A minibinder against the hydrogenase maturation factor HypA

The surface of HypA covered by this binder was mostly helical, a patch of aromatic and aliphatic side chains near the amino terminus, bordered by charged and polar ones. The 88-residue binder met it with its second helix and first two strands.

Target, HypA from the Terrabacteria group: MHELSIAKSLIELACGEAEKVDRAVEAVHIKVGAMSGVVPETLVYAYEFVSQGTILEGSRLIIEDVPVTIFCQPCGKLQELSGIQSFACPECGAVSSDLRAGRELEITALEVACAAGDRG

Starting binder: NSEEELEELLRPVRLRFIVIDEEDGDSLEKSITIKKRDAERLMLDLAMLLKDEFAEKKGYSPDTEFPVRIEIIDKDGVKTIKMYLRRQ

A model of the two together, with the target as the first chain:
């Protein structure tokens, strides 16, 4: 399953970073593009399952859905699409192959526990 | 009616997965609560993920194929998927 392989890779990366900071990780933030082929709810399930028995157990996965954005040459600007069925500009109808967003699948942040001594 | 059918598909189900090495009795177990419709869709995939994790922890090559016998037990509101691995 595509989502399960992604979750395993995300957890390996996040565990490596968590070990470096030596703090409990409360959440992992990711971007998931509409073109990634990933169902976010499935990825959340996969994350919960794979993270058991790791330093990430009990942490939350926070997903930012990223819509497809194309560059429309006739309009000369970026155009955000409402789906992935067509890459036609919603203003002029010209088809674009110049995708500028929507393929993301990346960790963007880790939320870590703040120790009391860190305030000082 | 269709409302009752939808509510049933959205009900939480507890899945318990166990993989057991028949040679030495070692095991690995994980559980998750998910919607019934997602359980039907994901159950075998989650089982295979646990099997692969177990094999990796045992030091088996990822290319090694093991016969897997699967038992499904539905009891006390928990569906248990037991996998028995035998080395060749």
């Amino acid at each position: 399953m595509h989502e399960l392989s992604i979750a395993k890779s995300l957890i390996e990366l996040a565990c490596g970073e968590a070990e470096k900071v030596d703090r409990a990780v409360e959440a992992v933030h990711i971007k998931v593009g509409a073109m990634s082929g990933v169902v976010p709810e499935t990825l959340v399930y996969a994350y919960e399952f794979v993270s058991q028995g790791t330093i990430l157990e009990g942490s939350r996965l926070i997903i930012e859905d990223v819509p497809v954005t194309i560059f429309c040459q006739p309009c000369g600007k970026l155009q955000e699409l409402s789906g992935i069925q067509s890459f036609a500009c919603p203003e002029c109808g010209a088809v674009s192959s110049d995708l500028r967003a929507g393929r993301e699948l990346e960790i963007t942040a880790l939320e870590v526990a703040c120790a009391a001594g860190d305030r000082g | 009616n269709s409302e009752e059918e939808l509510e049933e598909l959205l009900r939480p189900v507890r899945l318990r997965f166990i993989v057991i090495d028949e040679e030495d009795g070692d095991s690995l177990e994980k559980s998750i609560t998910i919607k019934k419709r997602d359980a039907e869709r994901l159950m075998l995939d989650l089982a295979m993920l646990l099997k692969d994790e177990f094999a990796e922890k045992k030091g088996y090559s990822p290319d090694t194929e093991f016969p897997v016998r699967i038992e499904i037990i539905d009891k006390d509101g928990v569906k248990t998927i037991k996998m028995y691995l035998r080395r060749q």

Every structure and effect described here came from computational prediction, and none was measured. Each design was made by swapping residues in the best design so far.

1. The double swap L42M/L50K replaced two leucines of the binder's second helix, L42 lying against target M1 and T42, and L50 against target F49. This form was predicted to perform worse than the starting design. It could not be placed reliably on the target, so its contacts were unknown. A charge beside target F49 may have been unwelcome, but the two swaps could not be judged separately.

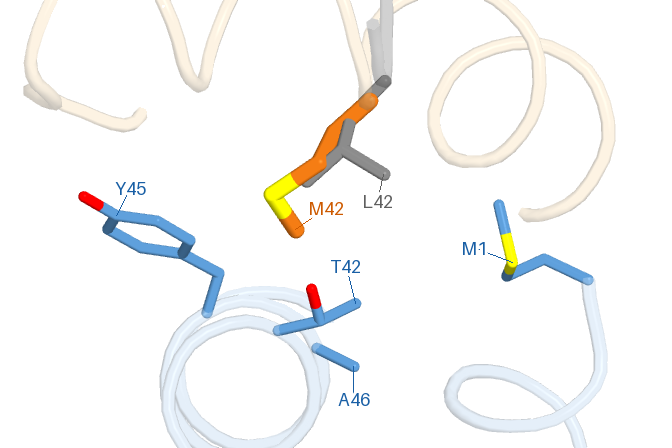
L42M is laid onto the earlier design's pose near target M1, T42, Y45 and A46, with the old side chain gray, the new one orange and target residues blue. Dashes in these pictures mark polar contacts in a single prediction; the text counts only contacts that most of the models share.

2. I32K changed a residue of the binder's second strand that rested on target Y45, E48 and F49. What it produced was weaker predicted binding. No dependable arrangement of the complex emerged. Although lysine might in principle pair with target E48, the two aromatic rings probably favored a hydrocarbon neighbor.

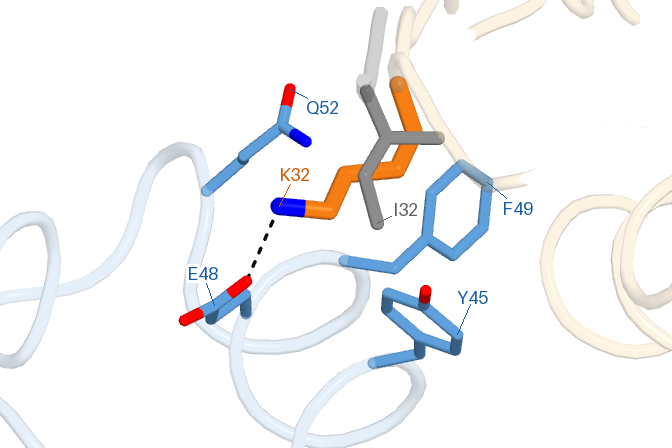
I32K is shown with target Y45, E48, F49 and Q52.

3. L46F put an aromatic ring on the binder's helix where leucine had touched target L4 and F49. With it installed, the design was expected to be a superior binder, and the swap was carried forward. The phenylalanine kept both contacts and also reached target Y45 and A46, suggesting that it filled a hydrophobic hollow that leucine had left partly empty.

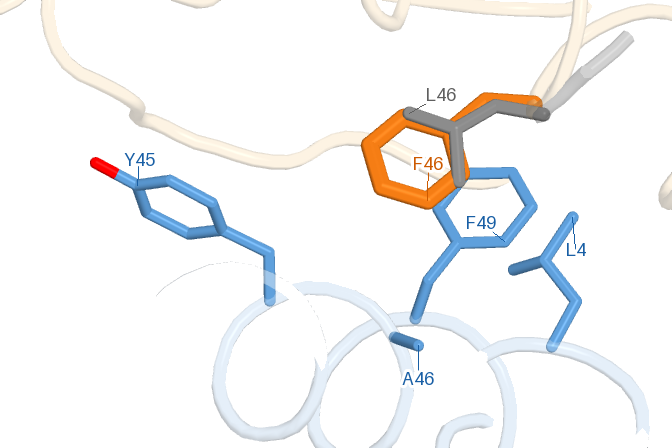
L46F is shown among target L4, Y45, A46 and F49.

4. M43A/F46L shortened binder M43, which had no lasting target contact, and removed the ring seated among target L4, Y45, A46 and F49. Made in the best design so far, the change impaired modelled binding. The restored leucine touched only target F49. Given design 3, losing the ring seemed explanation enough, though a contribution from M43A could not be excluded.

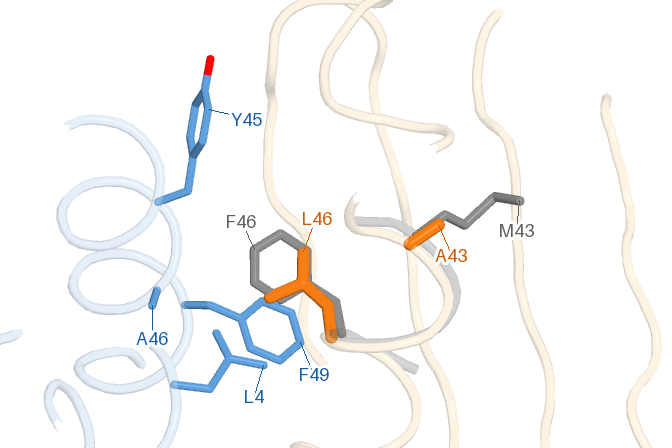
F46L and M43A are shown with target L4, Y45, A46 and F49.

5. F46R/L50M exchanged the same phenylalanine along with binder L50, a neighbor of target F49. When the pair was introduced, predicted binding was greatly weakened. The binder's placement became uncertain. Burying arginine's charge in a nonpolar hollow was the likelier cause, since methionine resembles leucine, but neither swap was tried alone.

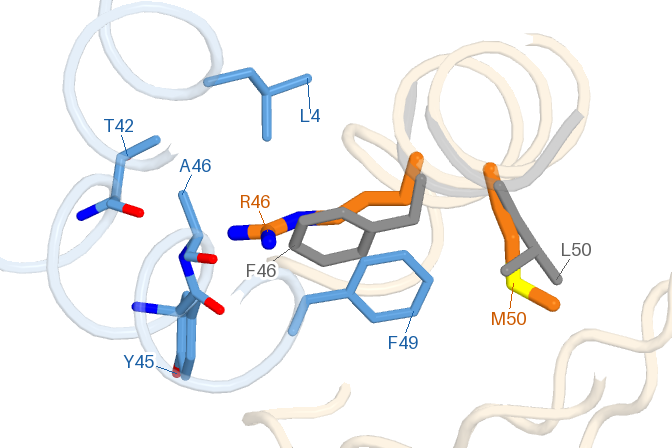
F46R and L50M are laid onto the earlier design's pose near target L4, Y45, A46 and F49.

6. I32V took one carbon from the strand residue lying across target Y45, E48 and F49. The valine form was computed to perform worse than the best design so far. Of those partners it retained only F49, apparently being too short to span the patch. A new contact between binder K35 and target E41 did not make up the difference.

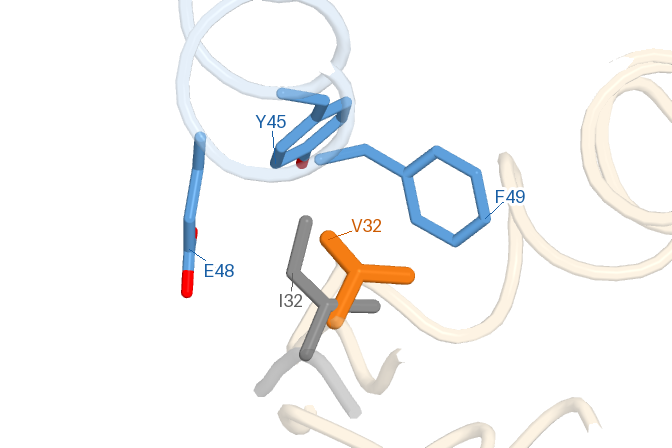
I32V is shown beside target Y45, E48 and F49.

7. F46Y/E56K added a hydroxyl to the ring in the hollow and reversed the charge of binder E56, which then had no persistent target partner. The result was much weaker predicted binding. There was no trustworthy model of the new contacts. Either a buried polar group or a lysine repelled by target K8 might have been responsible.

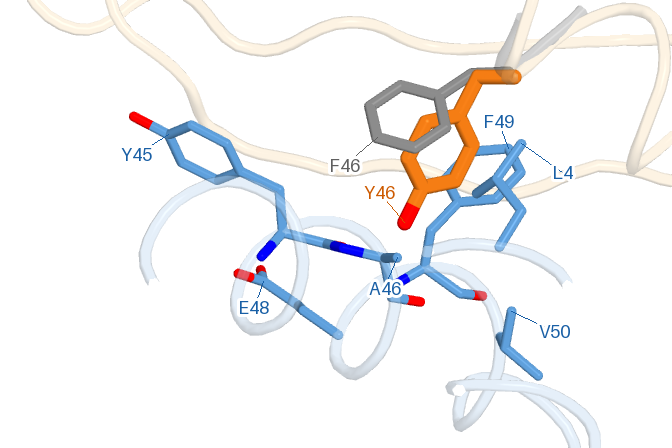
F46Y is laid onto the earlier design's pose among target L4, Y45, A46, F49 and V50.

8. K35Q/L42A altered binder K35, which formed a salt bridge with target E41 and a backbone hydrogen bond to target Y45, and binder L42, which by then leaned on that tyrosine. With both installed, the design was predicted to be a far inferior binder. Its position on the target was unresolved. Glutamine lacks the charge for a salt bridge and alanine lacks leucine's reach, so either loss could have mattered.

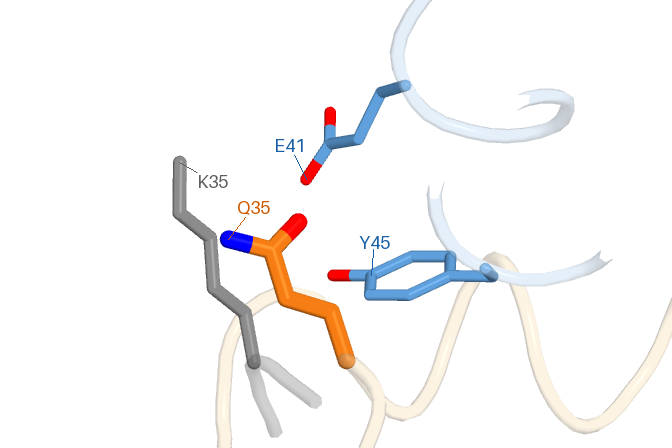
K35Q is shown with target E41 and Y45.

9. L49Y enlarged a helix residue of the binder that touched target L4 and F49. The swap boosted computed binding and joined F46 in the best design so far. Tyrosine held on to both partners and extended to target V50, so its broad ring probably covered more of this nonpolar surface.

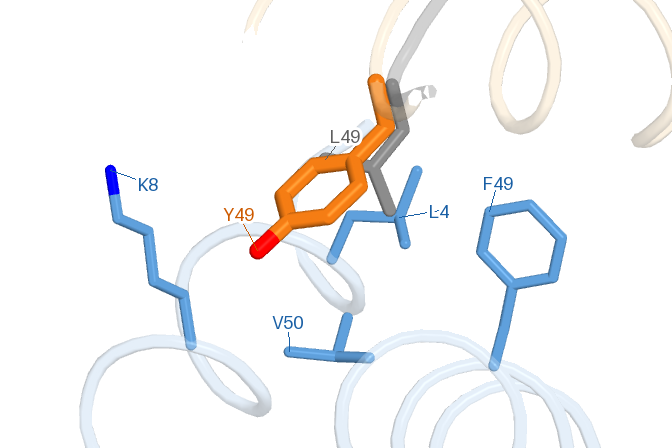
L49Y is shown with target L4, K8, F49 and V50.

10. I32L moved the branch point of the binder side chain that met target Y45, E48 and F49. When it was introduced, predicted binding was left essentially unchanged, and isoleucine stayed. Leucine gave up target E48 but, unlike valine, still reached both aromatic rings, which suggested that these were the more useful partners.

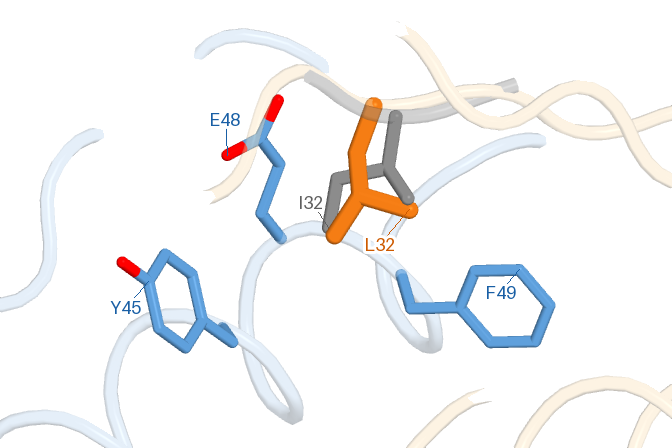
I32L is shown beside target Y45, E48 and F49.

11. S61P replaced a serine in a binder loop that made no regular contact with HypA. In the prediction, this form performed on a par with the best design so far, and it was not adopted. Proline also stayed clear of the target, so any stiffening of the loop presumably mattered little to the interface.

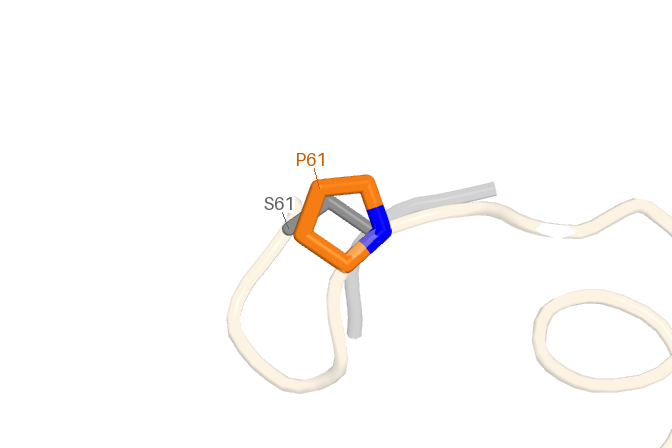
S61P is shown with no target residue close enough to draw.

12. R41E reversed the charge of a binder helix residue that had hydrogen-bonded to target T42. What followed was weaker modelled binding. The glutamate found no stable partner, and binder F46 lost touch with target A46. Besides forfeiting the hydrogen bond, the swap may have been repelled by the target's own E41, which had been close to binder D38 from the start.

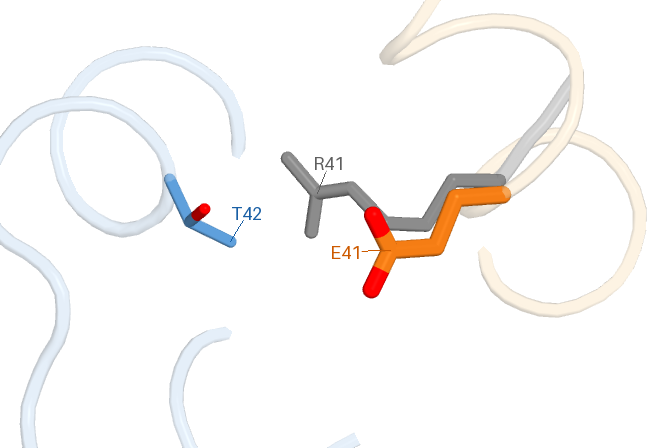
R41E is shown beside target T42.

13. S31Q/Y49A changed binder S31, whose backbone hydrogen-bonded to target Q52, and the tyrosine covering target L4, F49 and V50. With these swaps, the design was expected to be a much poorer binder. Glutamine preserved the backbone bond, whereas alanine reached only target L4. This pointed to the missing ring as the main cost, without clearing S31Q.

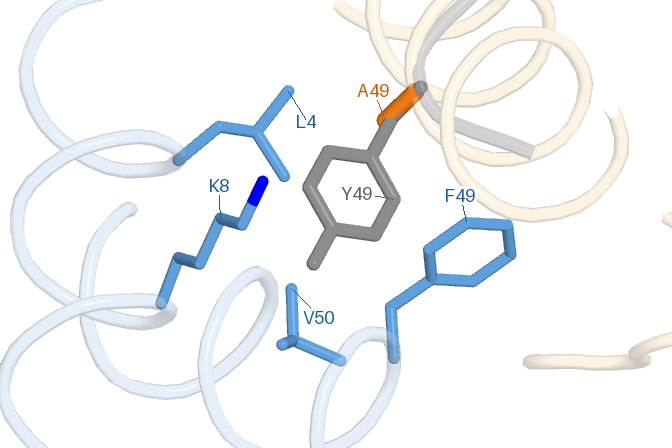
Y49A is shown with target L4, K8, F49 and V50.

14. E56D shortened a binder glutamate that, in the best design so far, formed a salt bridge with target K8. The change did not appreciably alter predicted binding and was not kept. Aspartate made no consistent target contact. The bridge was probably worth little, as is common for ion pairs that compete with water at an interface's edge.

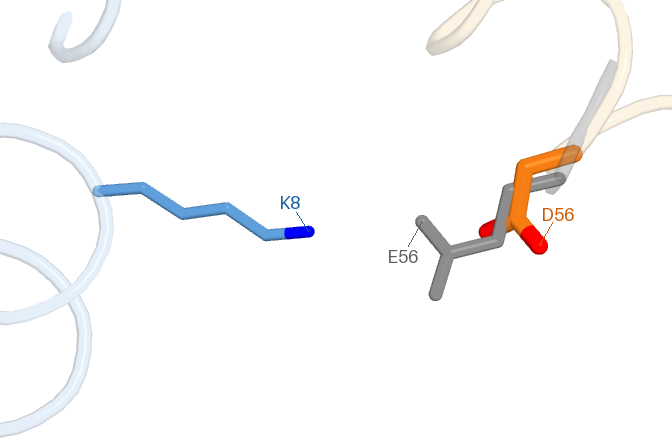
E56D is shown beside target K8.

15. I32L/F46M replaced the isoleucine on target Y45, E48 and F49 and the phenylalanine now touching target M1, L4, Y45, A46 and F49. When both were introduced, computed binding stayed about the same, and the pair was set aside. Leucine met target E48 and F49, and methionine met target Y45 and F49. Flexible, nonpolar methionine may have substituted adequately for the ring, though the sparser contacts did not explain the even result.

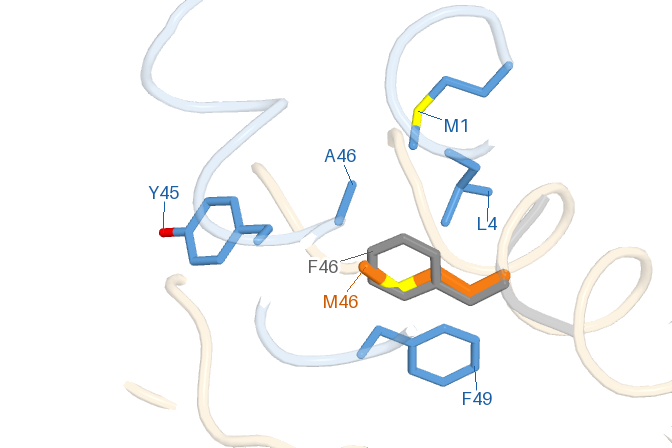
F46M is shown among target M1, L4, Y45, A46 and F49.

16. F46Y, this time alone, modified the binder ring enclosed by target M1, L4, Y45, A46 and F49. This form was predicted to perform far worse than the best design so far. Tyrosine kept all those partners but M1 and hydrogen-bonded to the backbone of target A46. That bond apparently failed to repay the cost of crowding the hollow or stripping water from the hydroxyl. The same swap could therefore have accounted for design 7.

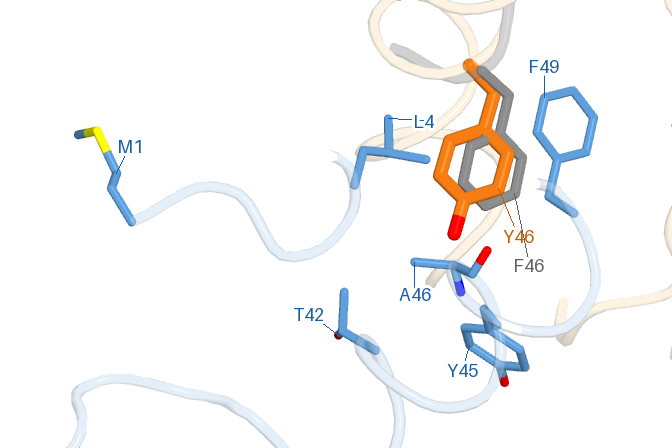
F46Y is shown among target M1, L4, T42, Y45, A46 and F49.

17. I32L/K79A again exchanged the isoleucine on target Y45, E48 and F49, together with a lysine on the binder's fourth strand that had no sustained target contact. With both installed, the design was predicted to be a superior binder, and both were kept. Leucine lay against target Y45 and F49, while alanine remained off the interface. Since I32L alone had been neutral, K79A or the combination seemed responsible, for reasons the contacts did not reveal.

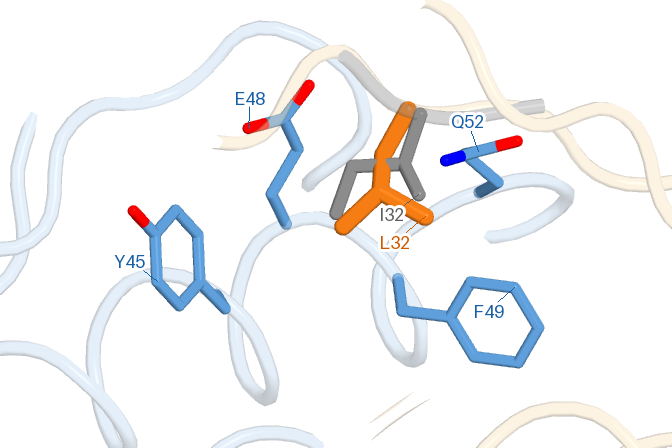
I32L is shown with target Y45, E48, F49 and Q52.

Design 17 was the best overall. It carried I32L/L46F/L49Y/K79A, its interface was modelled with confidence, and it was predicted to bind far better than the starting design.

Final binder: NSEEELEELLRPVRLRFIVIDEEDGDSLEKSLTIKKRDAERLMLDFAMYLKDEFAEKKGYSPDTEFPVRIEIIDKDGVATIKMYLRRQ

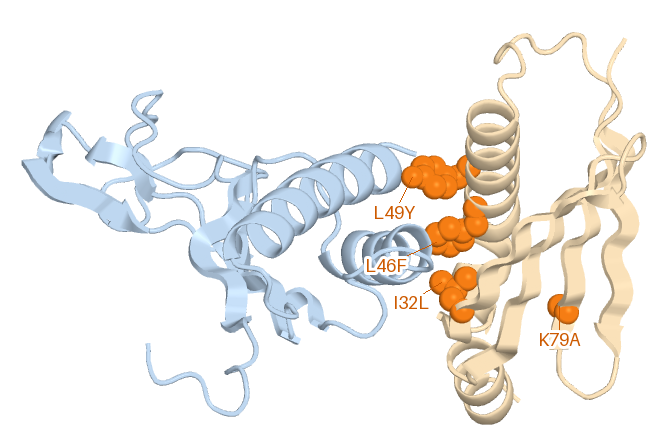
The whole final complex is shown with the target pale blue, the binder pale orange and the side chains that differ from the start as orange spheres.

The predictions favored a binder that covered the target's L4, Y45, A46, F49 and V50 with well-fitted, largely nonpolar side chains. Binder position 46 did well with phenylalanine in the central hollow, and it tolerated methionine alongside L32. Position 49 preferred tyrosine, which reached target V50, to leucine. Position 32 called for isoleucine or leucine, each able to span the two aromatic rings. Binder F17, I34, L42 and L50 completed the nonpolar face, although none was tested alone.

Around that face, the favored design kept R41, the salt bridge from K35 to target E41, and hydrogen bonds from K30 and S31 to target Q52, while the bridge to target K8 appeared dispensable. The predictions argued against tyrosine at binder position 46, lysine or valine at 32, and glutamate at 41. On the less certain evidence of paired swaps, they also disfavored arginine at 46, lysine at 50, glutamine at 35, and alanine at 42 or 49.